Student: How does a nanobody grip a surface where small hydrophobic patches lie among acidic side chains? That is the problem posed by this DNA-binding ArsR family transcriptional regulator from Actinomycetes.

The target is: MDTAPRTTPGDVDLDHAVDVLRLLADRTRLAVLALLDGTEMSVTTLAETLDRPTPAISQHLAKLRAGHLVVTRREGTTVFYTQANEHVAALVTNVLQHTEHTLYPVPPHHR

The starting nanobody, numbered sequentially along its chain, is: DVQLVESGGGLVQPGGSLRLSCAASGFTSSIRDMGWFRQAPGKEREFIGAIIVRYGFAYYAVSEKGRFTISRDNSKNTLYLQMNSLRPEDTAVYYCAASVEKVKDPRSGNYEYWGQGTLVTVSS

Structure prediction before any mutation:
């Protein structure tokens, strides 16, 4: 009978981790998360800032929200997005800092 | 407090290039966002682009895409705007802006600190 997730928590964790990584494997979604670091923004502000159509940004935000990488709060008719938690913030920071080290042997914030 | 001083403006021919500098002093280690704006005579102040200091992540207004590059030096005290393929409509006073608080709407110009500006004139 079904014994799958009970036997290997690491196997379940790896599938979930891969799903999260797939969500991050998009330059627009990474840019959205970077802009949300330490702040909140509406879909309109994100779209304007990134110079992308609002429907395109909405689709990315929907994927991020379904994957629990962002959360929302409503104020009147406006929805504001933030990174979901400190773990998401740390993940995004580490990815972007690693890329900085790869592109710049001496990172700009250290030069 | 943070003080910002722009430099590098001047007269340049159409098609030319110019590099603007923004020297930051004072409480610079706490700066989280920096940006470039410009204002042509009789026009509203216009967003050019900004950088998230922590990541070195730059982003730009659509009208400037591909022509302008924002960067910071190794000391992290000087912001640059490299402008290429300049046109007469790029003539404006260029302003550097910075904020210690994360800016909620980067395009709105709601930054805490501003330089006095440097004039760029693009003319034959």
């Amino acid at each position: 009978m079904d014994t799958a997730p009970r036997t290997t928590p690491g196997d379940v964790d790896l599938d979930h981790a891969v799903d999260v990584l797939r969500l991050l494997a998009d330059r627009t979604r990474l840019a959205v998360l970077a802009l949300l670091d330490g702040t909140e923004m509406s879909v309109t502000t994100l779209a304007e800032t990134l110079d992308r159509p609002t429907p395109a940004i909405s689709q990315h935000l929907a994927k991020l929200r379904a994957g629990h990488l962002v959360v929302t709060r409503r104020e009147g008719t406006t929805v504001f997005y933030t990174q979901a938690n400190e773990h998401v913030a740390a993940l995004v920071t580490n990815v972007l800092q690693h890329t900085e080290h790869t592109l710049y042997p001496v990172p700009p914030h250290h030069r | 407090d943070v003080q910002l001083v722009e430099s590098g403006g001047g007269l340049v021919q159409p098609g030319g290039s110019l590099r603007l500098s923004c020297a930051a002093s004072g409480f610079t280690s706490s700066i989280r966002d920096m940006g470039w704006f410009r204002q042509a005579p009789g026009k509203e102040r216009e967003f050019i682009g900004a950088i998230i200091v922590r990541y070195g992540f730059a982003y730009y207004a659509v009208s400037e895409k591909g022509r302008f590059t924002i960067s910071r030096d190794n000391s992290k005290n000087t912001l640059y705007l490299q402008m290429n393929s300049l046109r007469p409509e790029d003539t404006a006073v260029y302003y550097c802006a910075a904020s210690v608080e994360k800016v909620k709407d980067p395009r709105s110009g709601n930054y805490e600190y501003w330089g006095q500006g440097t004039l760029v004139t693009v003319s034959s």

Tutor: It has to cover the greasy parts while leaving the charges partnered or in water. Every structure and binding effect here is a computed estimate, presumably sensible but never measured.

Student: What does the binder mutation pair p.Asp105Ser/p.Pro106Thr do?

Tutor: In CDR3, Asp105 rests against target Thr45 and Pro106 against target Met41. Predicted binding is far weaker, and no reliable binding geometry emerges. Losing proline's rigidity may loosen the loop, though either mutation could be responsible.

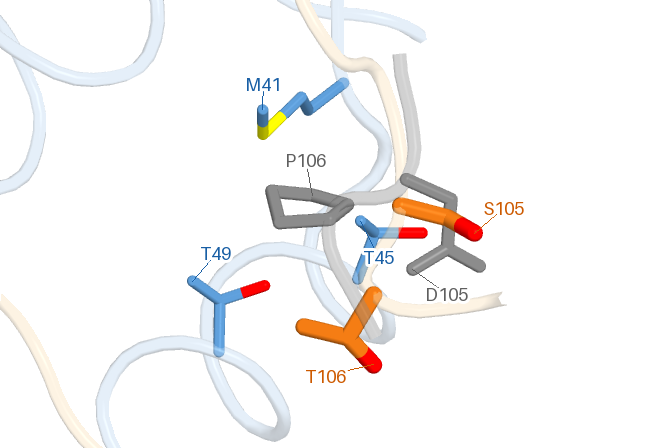
The p.Asp105Ser/p.Pro106Thr variant is laid onto the parent pose near target Met41, Thr45 and Thr49, with old side chains gray, new ones orange and target residues blue. Each close-up shows one of several predicted models, with close polar atoms joined by dashes; some don't hold up in repeat predictions, and the text doesn't count them.

Student: And p.Arg107Glu?

Tutor: Arg107 touches target Glu48 and Thr49 and hydrogen-bonds to the Glu48 backbone. The mutation is expected to hurt greatly. The binder finds no convincing position, plausibly because the new carboxylate repels Glu48.

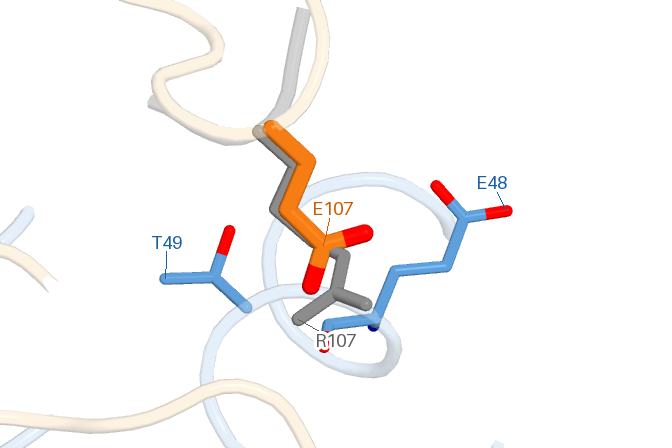
Here p.Arg107Glu is overlaid on the parent pose beside target Glu48 and Thr49.

Student: What about p.Asp33Asn, in CDR1?

Tutor: Asp33 has no lasting target contact. The variant is predicted to bind better and becomes the parent sequence. Asn33 hydrogen-bonds to the backbone of target Gly38, and the pose shifts, moving binder Ile52 from target Ala34 to Asp37. The amide probably helps by supplying a donor and removing negative charge near an acidic surface.

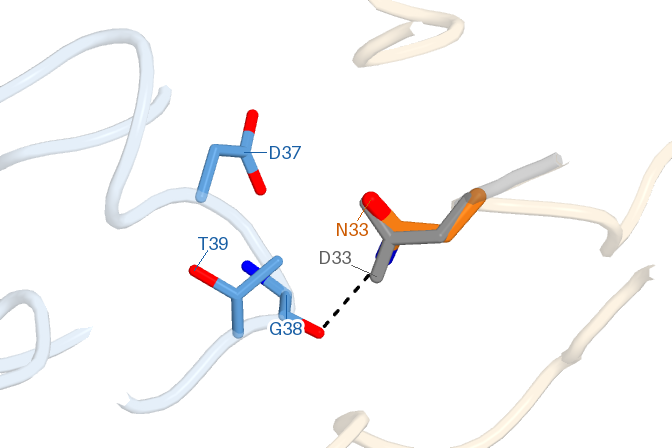
For p.Asp33Asn, the old binder is laid onto the new pose near target Asp37, Gly38 and Thr39.

Student: How does p.Gly56Asn/p.Arg107Tyr fare?

Tutor: Gly56 makes no steady contact, while Arg107 now touches target Thr45 and forms a salt bridge with target Glu48. Predicted binding is stronger, so both mutations are kept. Tyr107 retains the Thr45 contact and hydrogen-bonds to target Thr49, while Asn56 stays unengaged. The tyrosine looks the likelier contributor, although it is not tested alone.

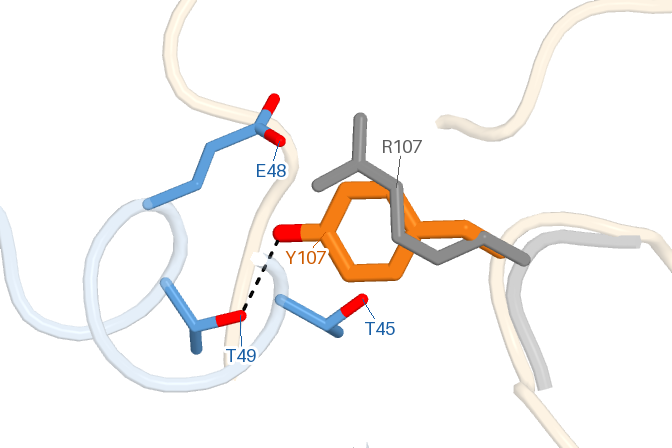
The p.Arg107Tyr mutation appears with target Thr45, Glu48 and Thr49.

Student: What happens with p.Arg32Tyr/p.Tyr55Asp/p.Lys104His?

Tutor: Arg32 forms salt bridges with target Asp37 and Glu86. Tyr55 lies against target Ala34, Asp37, Val92, Thr93 and Leu96, hydrogen-bonding to Asp37, Gln83 and the Ala89 backbone. Lys104 sits near the like charge of target Arg73. The combination is predicted to destabilize the complex severely, leaving no dependable pose. Removing a cation and adding an anion near Asp37 is a plausible cause.

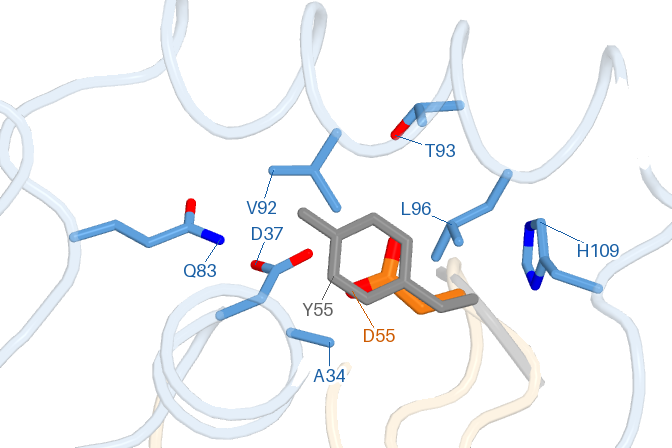
The p.Tyr55Asp mutation is superimposed on the parent pose among target residues including Asp37, Gln83, Thr93 and Leu96.

Student: And p.Ala58Thr?

Tutor: Ala58 has no regular partner on the target. Predicted binding is essentially unchanged, so the parent sequence stays. Thr58 finds no partner either, which probably explains it.

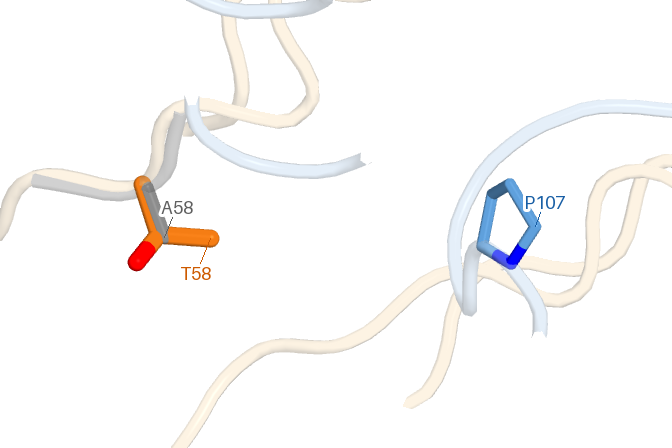
The p.Ala58Thr mutation is drawn with target Pro107.

Student: What about p.Asn33His/p.Pro106Ser/p.Tyr107His?

Tutor: Asn33 bonds to target Gly38, Pro106 nestles against target Thr39 and Met41, and Tyr107 engages target Thr45 and Thr49. This is expected to be a much weaker binder. Its placement is uncertain, perhaps because CDR1 and CDR3 are disturbed together.

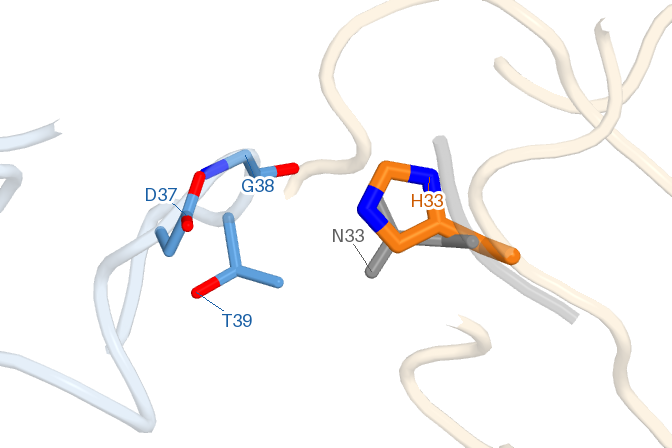
The p.Asn33His mutation is shown beside target Asp37, Gly38 and Thr39.

Student: What does p.Arg32Gln/p.Phe57Tyr do?

Tutor: Arg32 pairs with target Asp37 and Glu86, and Phe57 covers target Ala34 and Leu35. The variant is predicted to bind about as well and is not adopted. Tyr57 keeps that packing, Gln32 only grazes target Asp37 and Gly38, and binder Arg54 loses its bridge to Glu86. Those salt bridges seem dispensable here, unless the tyrosine compensates.

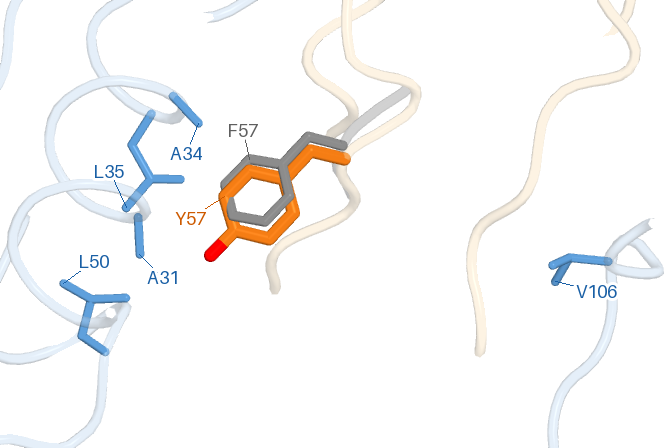
The p.Phe57Tyr mutation appears among target residues including Ala31, Ala34 and Leu35.

Student: And the round with p.Val53Ser/p.Lys104Tyr?

Tutor: Val53 has no steady target contact, and Lys104 is near target Arg73. Predicted binding is much weaker. Yet Tyr104 touches target Glu40, Arg73, Glu75 and Phe80 and hydrogen-bonds to Glu75, while Ser53 remains unengaged. The contacts do not explain this result.

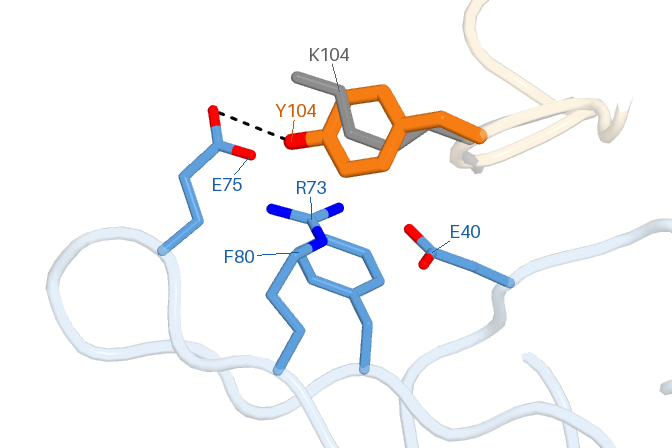
The p.Lys104Tyr mutation is shown with target Glu40, Arg73, Glu75 and Phe80.

Student: What about p.Tyr55Ser/p.Ala58Thr/p.Val100Arg?

Tutor: Tyr55 has its broad network around target Asp37 and Thr93, whereas Ala58 and Val100 lack steady contacts. The set is expected to help, and it enters the parent sequence. Ser55 touches only Thr93, which binder Arg54 now reaches too, and Thr58 and Arg100 make no lasting contact. Binder Arg32 loses its bridge to Asp37, and binder Ile52 leaves target Leu35. A smaller residue at 55 might let CDR2 settle differently, but no mutation can be credited alone.

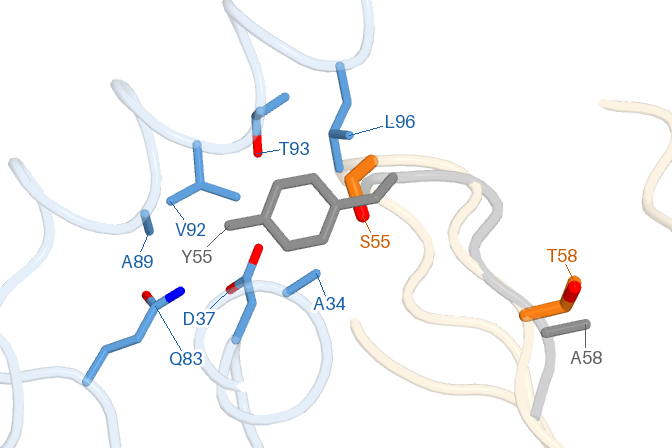
The p.Tyr55Ser/p.Ala58Thr mutations appear with target residues including Ala34, Asp37, Thr93 and Leu96.

Student: How does p.Ser55Phe/p.Val103His/p.Lys104Asn fare?

Tutor: Ser55 touches target Thr93, and Val103 pairs backbone to backbone with target Gly38 and Glu40. Lys104, still near target Arg73, now forms a salt bridge with target Glu75. The variant is predicted to bind far worse, with no trustworthy pose. Disturbed backbone pairing, the lost charge or bulk at 55 could each contribute.

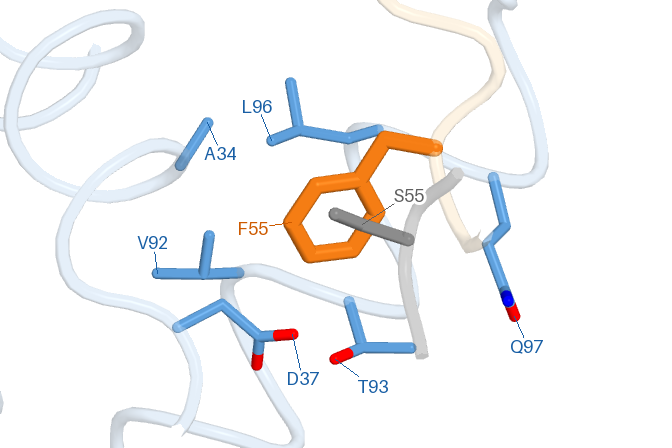
The p.Ser55Phe mutation is drawn among target residues including Asp37, Thr93, Leu96 and Gln97.

Student: And p.Ile52Val/p.Tyr59Val?

Tutor: Ile52 leans on target Asp37, and Tyr59 spans target Leu35, Met41 and Thr49. The pair is expected to hurt badly. Val52 keeps its contact, but Val59 no longer reaches Met41, and CDR3 contacts rearrange. Valine may be too short to cover this hydrophobic patch.

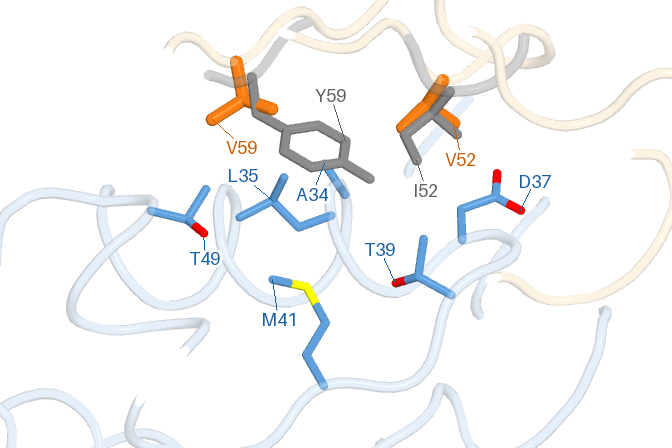
The p.Ile52Val/p.Tyr59Val mutations are shown with target residues including Leu35, Asp37, Met41 and Thr49.

Student: What happens with p.Asn33Leu/p.Ile52Tyr/p.Val103Asn?

Tutor: Asn33 and Val103 both bond to the target backbone around Gly38, and Ile52 touches neighbouring target Asp37. Predicted binding is far weaker, and the binder cannot be placed reliably. Leucine cannot make the side-chain hydrogen bond, and tyrosine may crowd this loop.

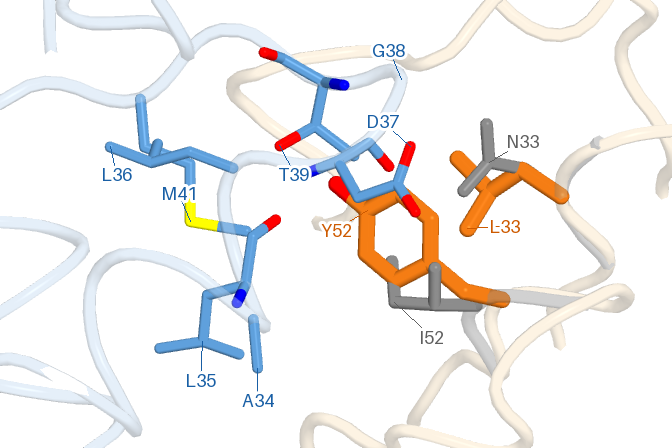
The p.Asn33Leu/p.Ile52Tyr mutations are laid onto the parent pose near target residues including Leu35, Asp37, Gly38 and Thr39.

Student: What about p.Ile52Lys/p.Lys104Tyr?

Tutor: Ile52 meets target Asp37, and Lys104 bridges to target Glu75 near Arg73. This is expected to be a far weaker binder. Lys52 hydrogen-bonds to target Thr39 and the backbones of Leu35 and Asp37. Tyr104 touches only target Glu40, with which binder Asp105 loses its backbone bond. Burying a charge and weakening the backbone pairing may outweigh the new bonds.

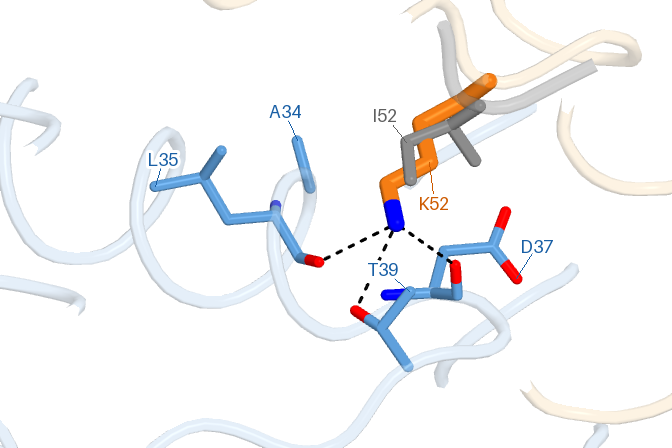
The p.Ile52Lys mutation appears beside target Ala34, Leu35, Asp37 and Thr39.

Student: And p.Asn56Gly/p.Thr58Ala/p.Arg100Thr?

Tutor: None of these residues holds the target steadily. Predicted binding is about the same, and the parent sequence stays. The replacements are equally unengaged, though binder Phe57 loses target Ala31. This indirectly suggests that Tyr107 and Ser55 matter more than the mutations that accompany them.

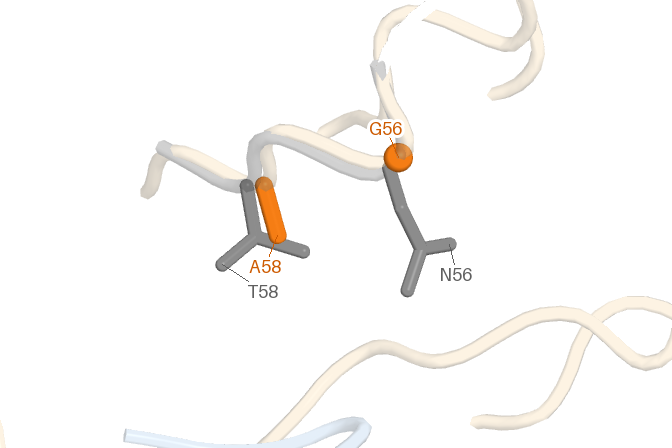
The p.Asn56Gly/p.Thr58Ala mutations are shown with no target residue near enough to draw.

Student: What does p.Ser55Asn do?

Tutor: Ser55 rests on target Thr93. The mutation is expected neither to help nor to hurt, and is not kept. Asn55 adds contact with target Leu96 and a hydrogen bond to the target Ala34 backbone, and binder Ile52 regains target Leu35. Stripping water from the amide may offset those gains.

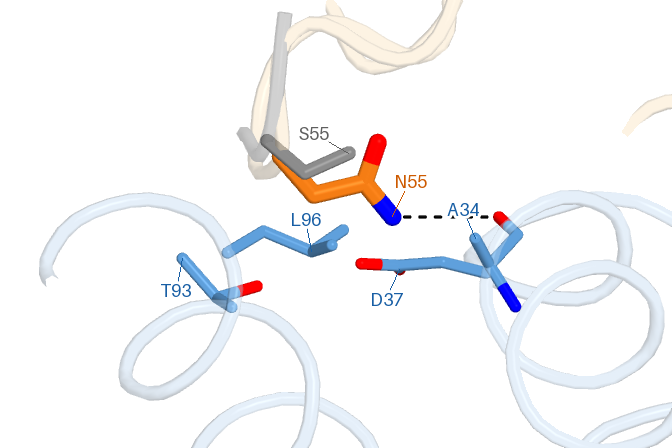
The p.Ser55Asn mutation is drawn with target Ala34, Asp37, Thr93 and Leu96.

Student: Which design comes out best overall?

Tutor: The one carrying p.Asp33Asn/p.Tyr55Ser/p.Gly56Asn/p.Ala58Thr/p.Val100Arg/p.Arg107Tyr. It is predicted to bind far better than the start, with a confidently modelled interface.

Its sequence is: DVQLVESGGGLVQPGGSLRLSCAASGFTSSIRNMGWFRQAPGKEREFIGAIIVRSNFTYYAVSEKGRFTISRDNSKNTLYLQMNSLRPEDTAVYYCAASREKVKDPYSGNYEYWGQGTLVTVSS

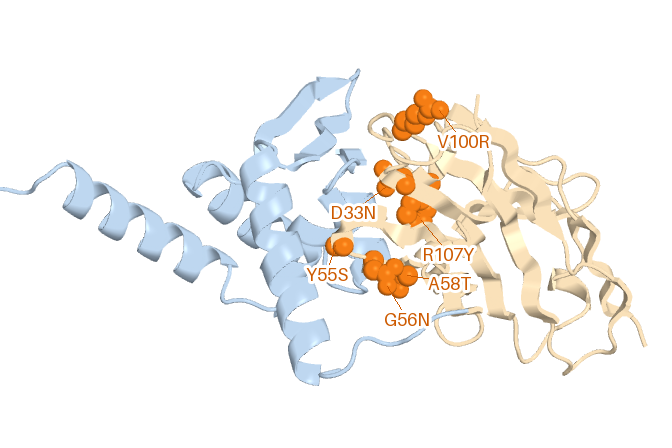
The whole final complex shows the target in pale blue, the binder in pale orange and the side chains that differ from the start as orange spheres.

Student: So what does this target want from a binder?

Tutor: The predictions favor hydrogen bonds to the target backbone at Gly38 and Glu40, supplied by a neutral amide at binder position 33 and the backbones of binder Val103 and Asp105. They favor rings over the hydrophobic patches: binder Phe57, or probably tyrosine, on target Ala34 and Leu35, with binder Tyr59 and Pro106 around target Met41. Binder Tyr107 suits target Thr45 and Thr49, isoleucine fits position 52, and a small polar residue suffices at 55.

Around these, binder Arg32, Arg54, Lys65 and Lys104 pair with target acids, though not every bridge appears necessary. The predictions argue against acids at 33 and 107. More tentatively, since those mutations come in groups, they also disfavor shortening Tyr59, replacing Ile52, Val103, Lys104 or Pro106, and putting an acid at 55. Extra contacts alone do not ensure stronger predicted binding.